The surface this nanobody covers, on a DUF2314 domain-containing protein from Agrilactobacillus, combines a short helix with a β-strand near the end of the chain. Every structure here is computed, and every verdict on binding is inferred from those models, not measured.

Target: MAYTLLNRTTLEKADHPSELQLATIDDKMTMVKLGFKAADGSLERMWVKVEAINGDQYRGKLINIPDRIEGLSEGDELNFTKDNIIAINNPQITYECKCADA

Starting nanobody: QVQLQESGGGLVQPGGSLRLSCIASGRTSSIYSMGWFRQVPGKERTFVSGIDFGRGILYYVNSVKGRFTISRDRAKNTVYLQMNSLKPEDTAVYYCAALLRGATSFYWGQGTQVTVSS

This is the structural model for those sequences.
């Protein structure tokens, strides 16, 4: 086993996606960040292009080039769950701050 | 427990407008986010717009940005989706969704049909 995936529940709440943010994920243009814990204990945070979604189960393609993980390469496909997702980039979602309630 | 009741759906011509409402009842003080999803037959439910109450952030999928506006009436525990410049591609069942503190899944309404057709 060349790596394990970090579970987002081990992060501070301010440092991981809300359920609303997770619901914005699609299989078109969304990238998600996962934490890859290598056999030597080092952690690499890398982006995965989401290709398929089935409930809480995801399949995607690794975008970054791993530094320390044997047997894992850019372009490799992997399976993960919503609990593994530590960041989201969906260019098809726009957000607005309503902090100035003027 | 929270119950969500959608209303405001219907048949409208392209370019028209509709206003969807979602009234929350029950243990509403724990709700920290609400939003709208839509579903076309044979496809999965997809995100449309949402409000994060604590952060004061509004979210829109780009295909509706500038045409749809989400808003909240806190006193009435109601969230609205104002839909302007409607297109046939907006035809779907629209579902209201709510997240309560500590929950890992949405509470859902029953859905309201929006049909945009000549």
């Amino acid at each position: 086993m060349a790596y394990t995936l970090l579970n987002r529940t081990t992060l501070e709440k301010a440092d991981h996606p809300s359920e609303l943010q997770l619901a914005t994920i699609d299989d078109k243009m969304t990238m998600v960040k996962l934490g890859f814990k290598a056999a030597d204990g080092s952690l690499e945070r890398m982006w995965v292009k989401v290709e398929a979604i089935n409930g809480d189960q995801y399949r995607g393609k690794l975008i970054n080039i791993p530094d320390r993980i044997e047997g894992l390469s850019e372009g490799d496909e992997l399976n993960f769950t919503k609990d593994n997702i530590i960041a989201i980039n969906n260019p098809q979602i726009t957000y607005e701050c309503k902090c100035a309630d003027a | 427990q929270v119950q969500l009741q959608e209303s405001g759906g219907g048949l409208v011509q392209p370019g028209g407008s509709l206003r969807l409402s979602c009234i929350a009842s029950g243990r509403t003080s724990s709700i920290y986010s609400m939003g709208w999803f839509r579903q076309v037959p044979g496809k999965e439910r997809t995100f449309v717009s949402g409000i994060d109450f604590g952060r004061g952030i509004l979210y829109y999928v780009n295909s509706v940005k500038g045409r749809f506006t989400i808003s909240r009436d806190r006193a009435k525990n109601t969230v609205y989706l104002q839909m302007n410049s409607l297109k046939p591609e907006d035809t779907a069942v629209y579902y209201c969704a709510a997240l309560l503190r500590g929950a890992t899944s949405f509470y859902w309404g029953q859905g309201t049909q929006v049909t945009v057709s000549s």

Residues are numbered sequentially along each chain, not by an antibody scheme. The binder's CDR2 and adjoining framework pair backbone to backbone with the target's 92–98 stretch, while CDR3 meets the helix around target Leu20. Each round edits the baseline, the best binder so far.

Round 1 makes S33M/G56D/L58H/T104Y. Ser33 grazes target Leu20, while the backbones of Gly56, Leu58 and Thr104 hydrogen-bond to target Lys98, Glu96 and Lys82, respectively. Leu58 also rests on Lys98. Would these edits change predicted binding? Yes, they weaken it. No reliable pose emerges, so the loss cannot be traced to any one edit.

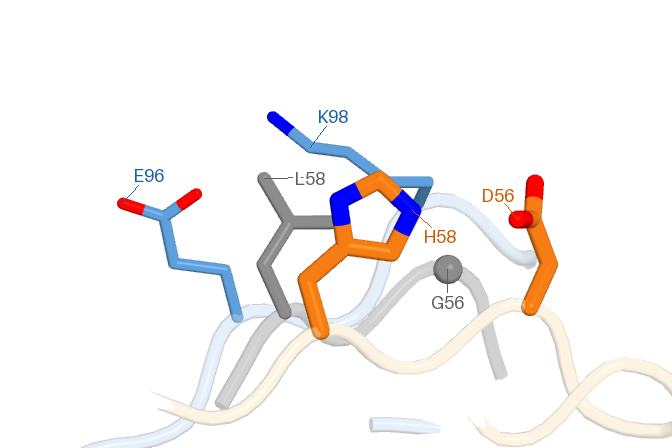
L58H and G56D beside target Glu96 and Lys98, with old side chains gray, new ones orange and target residues blue. Here and below, any dashes link polar atoms that lie close in one sampled model; the text counts only contacts that most of the models share.

Round 2 tries Y32F/G50E. Tyr32 in CDR1 brushes target Ser18 and Glu19, and Gly50 in CDR2 brushes target Leu20. Briefly, what does the pair do to predicted binding? It impairs it. The model cannot place the binder with confidence. A carboxylate beside the greasy Leu20 is a plausible cause, though the edits are not separated.

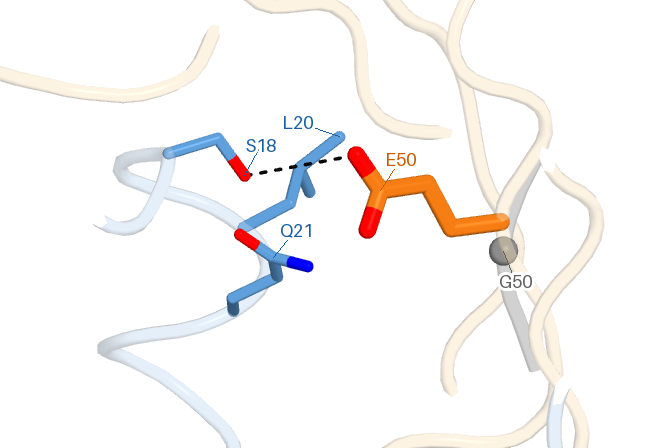
G50E with target Ser18, Leu20 and Gln21.

Round 3 makes L58M/Y59I in CDR2. Leu58 pairs with target Glu96 and leans on Lys98, while Tyr59 contacts target Leu20, Gln21 and Tyr95. True or false: variant and baseline bind about equally? False; the variant is predicted to bind far better and becomes the baseline. Met58 keeps both contacts and adds packing on Glu96. Ile59 keeps Leu20 and Tyr95 but leaves Gln21, which now hydrogen-bonds to binder Arg55. A compact hydrophobe may fit between helix and strand better than a ring, but this round cannot divide the credit.

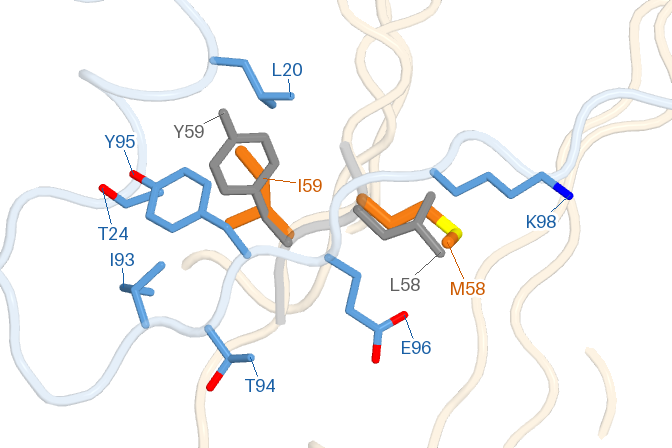
Y59I and L58M among target Leu20, Tyr95, Glu96 and Lys98.

Round 4 tests F106M in CDR3, where Phe106 lies against target Leu20 and Ala23. How would you describe its impact on binding? Strongly negative, the prediction says. No dependable pose remains. Methionine is also hydrophobic, so this spot probably needs the flat, rigid shape of phenylalanine.

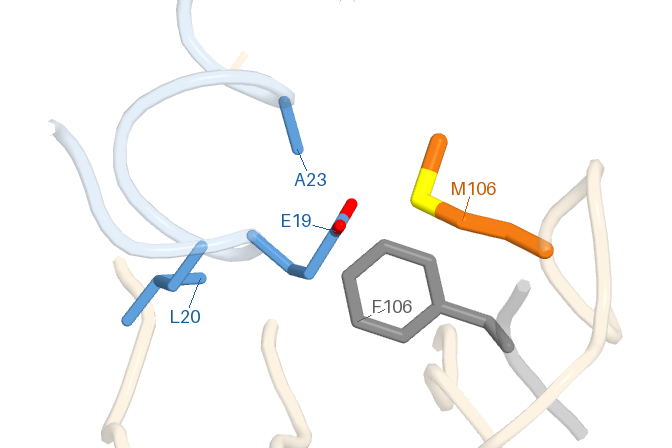
F106M beside target Glu19, Leu20 and Ala23.

Round 5 brings S33P/I57L. Ser33 just reaches target Leu20, and Ile57 sits on target Tyr95. Would the pair be worth keeping? No, predicted binding declines. Pro33 packs against Leu20, but binder Leu99 loses that contact, and Leu57 trades Tyr95 for target Cys97. Losing β-branching along the strand, or constraining CDR1 with proline, could be responsible.

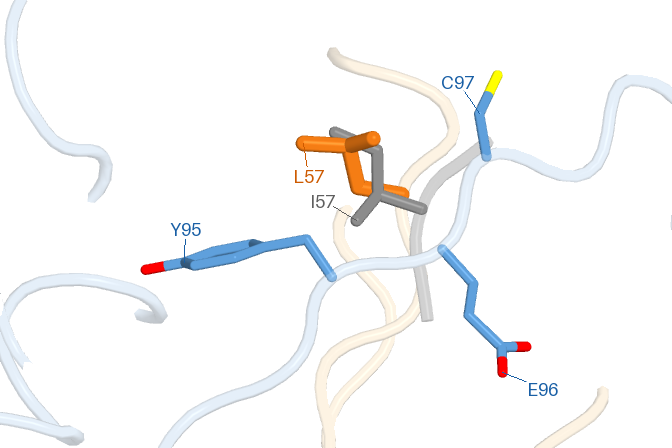
I57L with target Tyr95, Glu96 and Cys97.

Round 6 makes F53N/F106W. Phe53 in CDR2 has no lasting target contact, and Phe106 covers target Leu20 and Ala23. Would the variant bind any differently from the baseline? Yes, more weakly in the model. Asn53 stays clear of the target and Trp106 keeps both contacts. Binder Ile59 gains target Thr24, but binder Arg55, Ile57 and Leu99 lose target Gln21, Tyr95 and Leu20, respectively. The larger ring may shift the fit, although F53N could contribute.

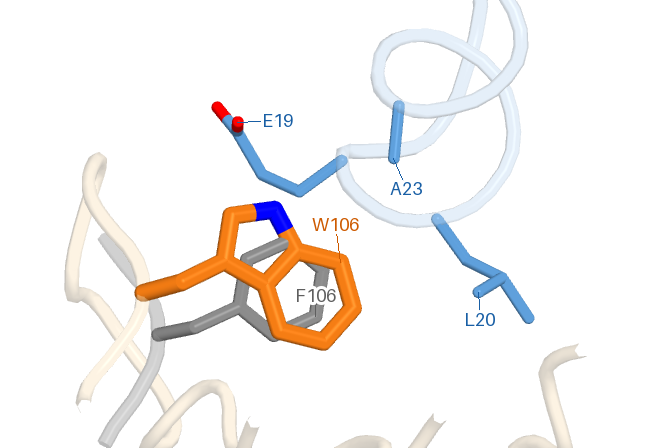
F106W next to target Glu19, Leu20 and Ala23.

Round 7 tries I57R/M58S. Ile57 rests on target Tyr95, and Met58 pairs with target Glu96 while lying across it and Lys98. In short, what happens to binding? It is predicted to suffer badly. With no trustworthy pose, the reason is conjecture: polar replacements probably strip away the nonpolar packing that supports the paired strands.

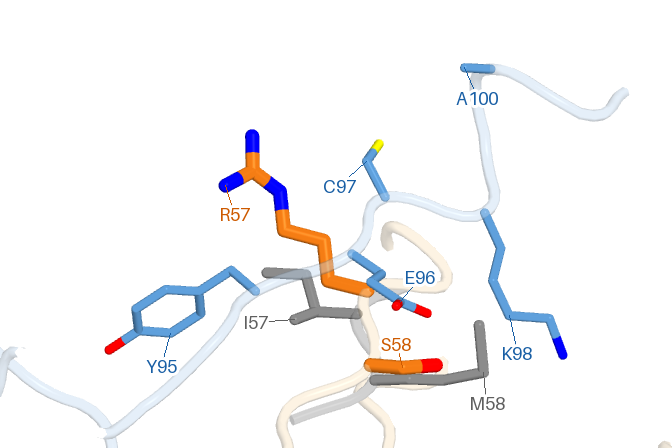
M58S and I57R along target Tyr95, Glu96, Cys97 and Lys98.

Round 8 tests Y32N, replacing a ring that only skims target Glu19. True or false: binding stays about the same? False; the variant is predicted to bind worse. Asn32 makes no steady contact. Binder Ser33 gains target Leu20, and binder Arg55 gains target Lys13 and Ser18, but binder Phe37, Leu99 and Thr104 lose target Ala23, Leu20 and Lys82, respectively. The effect looks indirect, perhaps a shift in how the loops sit.

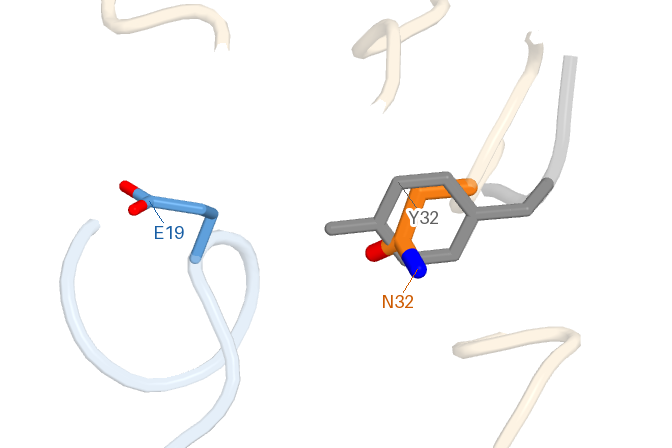
Y32N near target Glu19.

Round 9 makes S105R at a CDR3 position without a persistent target contact. What is its impact on predicted binding? Negligible, most likely, and the baseline stands. Arg105 finds no partner either, so its charge presumably stays in solvent.

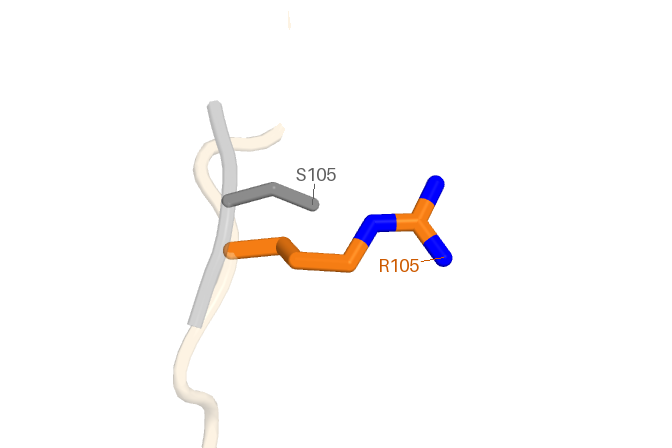
S105R, with no target residue close enough to draw.

Round 10 pairs Y32R/T104W. Tyr32 grazes target Glu19, and the backbone of Thr104 hydrogen-bonds to target Lys82. Are these edits worth adopting? No, modelled binding drops. Arg32 holds no contact, and Trp104 packs on the target's Asp56 and Lys82 in place of the hydrogen bond. Binder Arg55 also loses target Gln21. A bulky ring may be a poor trade at this charged edge, though Arg32 could share the blame.

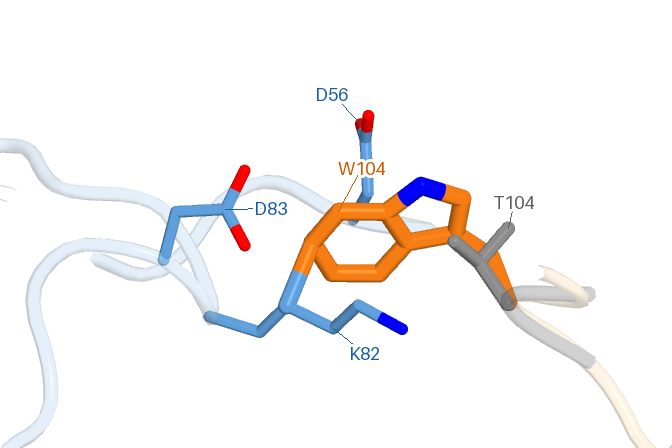
T104W with target Asp56, Lys82 and Asp83, the old binder laid onto the new pose.

Round 11 combines S33D/G50F/I51T/I59K. Ser33, Gly50 and Ile51 each lightly touch target Leu20, and Ile59 packs against both it and target Tyr95. Would binding differ from the baseline's? Yes, it is predicted to be far weaker. No convincing pose forms. Two charges and a large ring arrive around one hydrophobic residue, probably crowding it or burying charge.

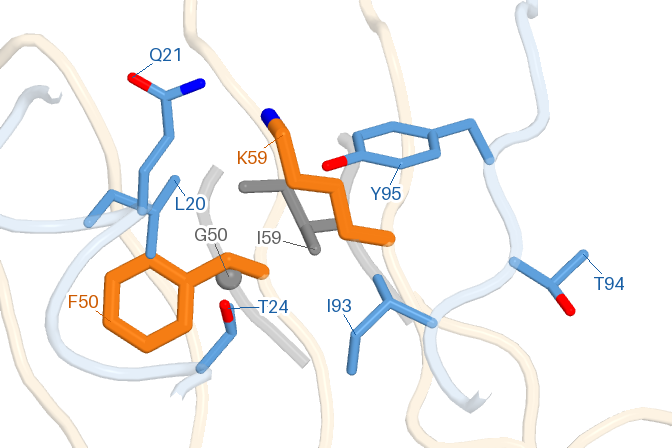
I59K and G50F with target Leu20, Thr24, Ile93 and Tyr95.

Round 12 tests Y32E, again at the tyrosine that brushes target Glu19. Briefly, what is the predicted effect on binding? An improvement, and Glu32 joins the baseline. The contacts do not explain it: Glu32 has no steady partner here, and binder Leu99 slips off target Leu20. Since neutral asparagine fared worse, the negative charge may matter.

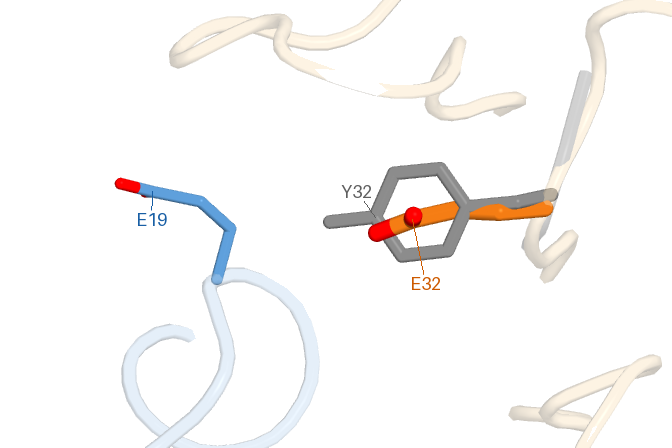
Y32E near target Glu19.

Round 13 makes G50R/G56E in CDR2. Gly50 sits just within reach of target Leu20, and Gly56 pairs with the backbone of target Lys98. True or false: the two designs bind about equally? False; the variant is expected to bind far worse. The model settles on no clear pose. Every large replacement for Gly50 has come with this failure, suggesting little room there, but none was made alone.

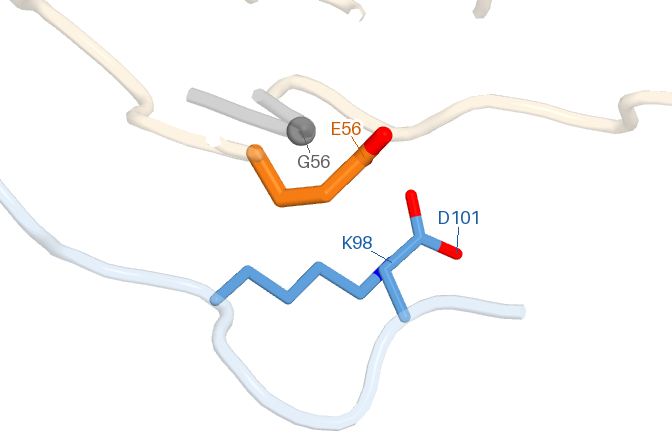
G56E beside target Lys98 and Asp101.

Round 14 tries I59Y, restoring the original residue where Ile59 contacts target Leu20 and Tyr95. How would you describe the impact? Sharply negative for predicted binding. Tyr59 keeps both contacts and adds target Gln21 and Ile93, while binder Ile57 gains target Cys97. Touching more is evidently not the same as fitting better, and the ring may be too large for this groove. This lone edit suggests that Ile59 supplied much of the gain in round 3.

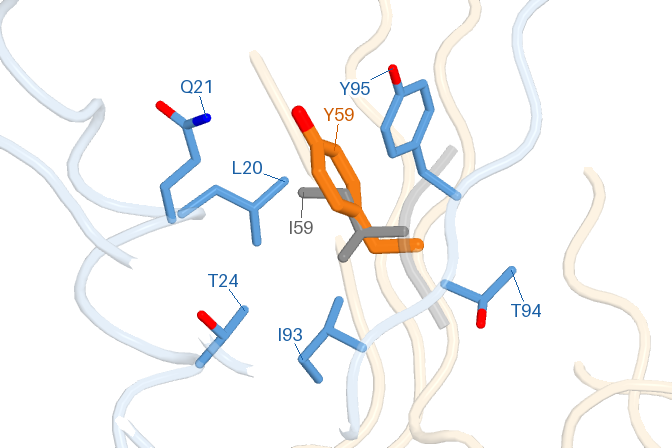
I59Y among target Leu20, Gln21, Ile93 and Tyr95.

Round 15 brings M34V/L99V. Met34 in CDR1 makes no regular target contact, and Leu99 in CDR3 leans on target Glu19. Would the pair be worth keeping? Yes, predicted binding improves, and both enter the baseline. Val34 grazes target Leu20, Val99 keeps Glu19, and binder Met58 loses its packing on target Lys98. These small changes explain little, though β-branched valines may steady the bases of the two loops.

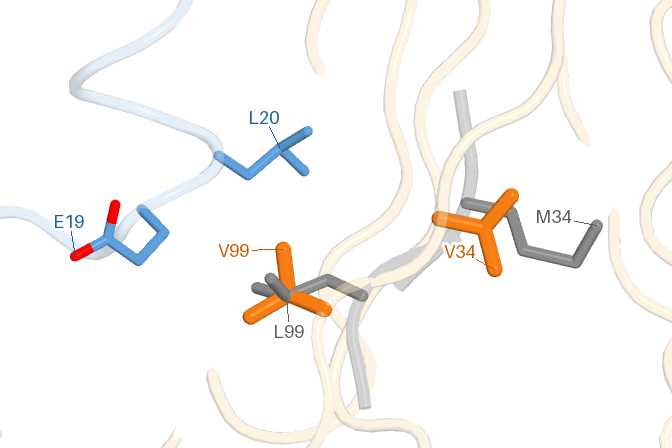
L99V and M34V with target Glu19 and Leu20.

Round 16 makes G54D/R55Q/G56H/T104N. Gly54 has no stable contact. Arg55 hydrogen-bonds to target Gln21 and the backbones of Lys13 and His16, and rests on Ser18. The backbones of Gly56 and Thr104 bond to target Lys98 and Lys82. Would this set change predicted binding? Yes, it strengthens it, and all four carry forward. Asp54 just reaches target Lys13, while Gln55 only brushes target Cys99. His56 and Asn104 keep the backbone bonds, and binder Met58 regains its packing on Lys98. Arg55's network thus appears dispensable. A less positive loop may suit the nearby lysines, but no edit is isolated.

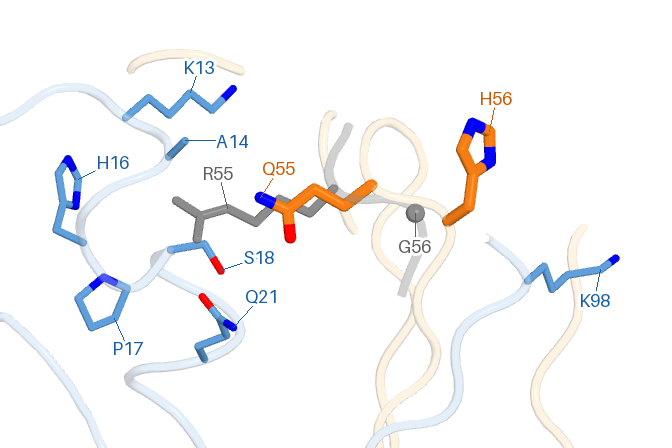
G56H and R55Q with target Lys13, His16, Ser18, Gln21 and Lys98.

Round 17 combines H56Y/I59T/S105Y/F106Y. His56 pairs with target Lys98, Ile59 contacts target Leu20 and Tyr95, Ser105 skims target Glu19, and Phe106 covers Leu20 and target Ala23. In brief, what becomes of predicted binding? It falls steeply. Tyr56 keeps its bond and adds packing on Lys98 and target Ala102, while Tyr105 has no steady partner. Thr59 loses Leu20 and Tyr106 loses Ala23. Binder Phe37 and Phe47 move onto Leu20, the latter leaving target Ile93, and binder Asp52 bonds to target Ser18. Hydroxyls at 59 and 106 probably disrupt the hydrophobic center, though the four edits act together.

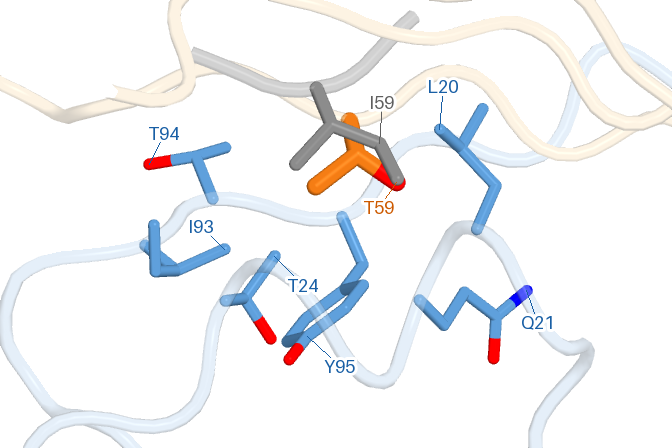
I59T with target Leu20, Thr24, Ile93 and Tyr95.

The best design overall comes from round 16. It carries Y32E/M34V/G54D/R55Q/G56H/L58M/Y59I/L99V/T104N and is predicted to bind far better than the starting nanobody. In its confidently modelled interface, binder Glu32 forms a salt bridge with target Lys13, a possible reason for favoring an acid there.

Final nanobody: QVQLQESGGGLVQPGGSLRLSCIASGRTSSIESVGWFRQVPGKERTFVSGIDFDQHIMIYVNSVKGRFTISRDRAKNTVYLQMNSLKPEDTAVYYCAAVLRGANSFYWGQGTQVTVSS

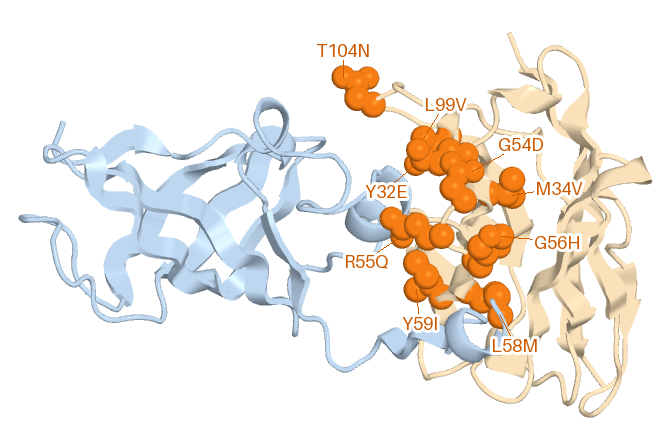
The final complex, with the target pale blue, the binder pale orange and the side chains that differ from the start as orange spheres.

For this target, the predictions favor backbone pairing along the strand, with binder His56, Met58, Tyr60 and Asn62 meeting target Lys98, Glu96, Thr94 and Gln92. Nonpolar side chains at binder 57 and 58, here isoleucine and methionine, appear to support it.

They also favor a snug hydrophobic cover for target Leu20, Ala23 and Tyr95. The clearest preferences are isoleucine at binder 59 and phenylalanine at 106, alongside the unedited framework residues Phe37 and Phe47. At the rim, glutamate suits binder 32 and 105 tolerates arginine. Valines at 34 and 99, and Asp54, Gln55, His56 and Asn104, are supported only as groups.

The models argue against tyrosine at binder 59, methionine at 106 and asparagine at 32. Less certainly, since these edits came with others, they discourage large residues at 50, big rings at 104, and charges or hydroxyls close to target Leu20.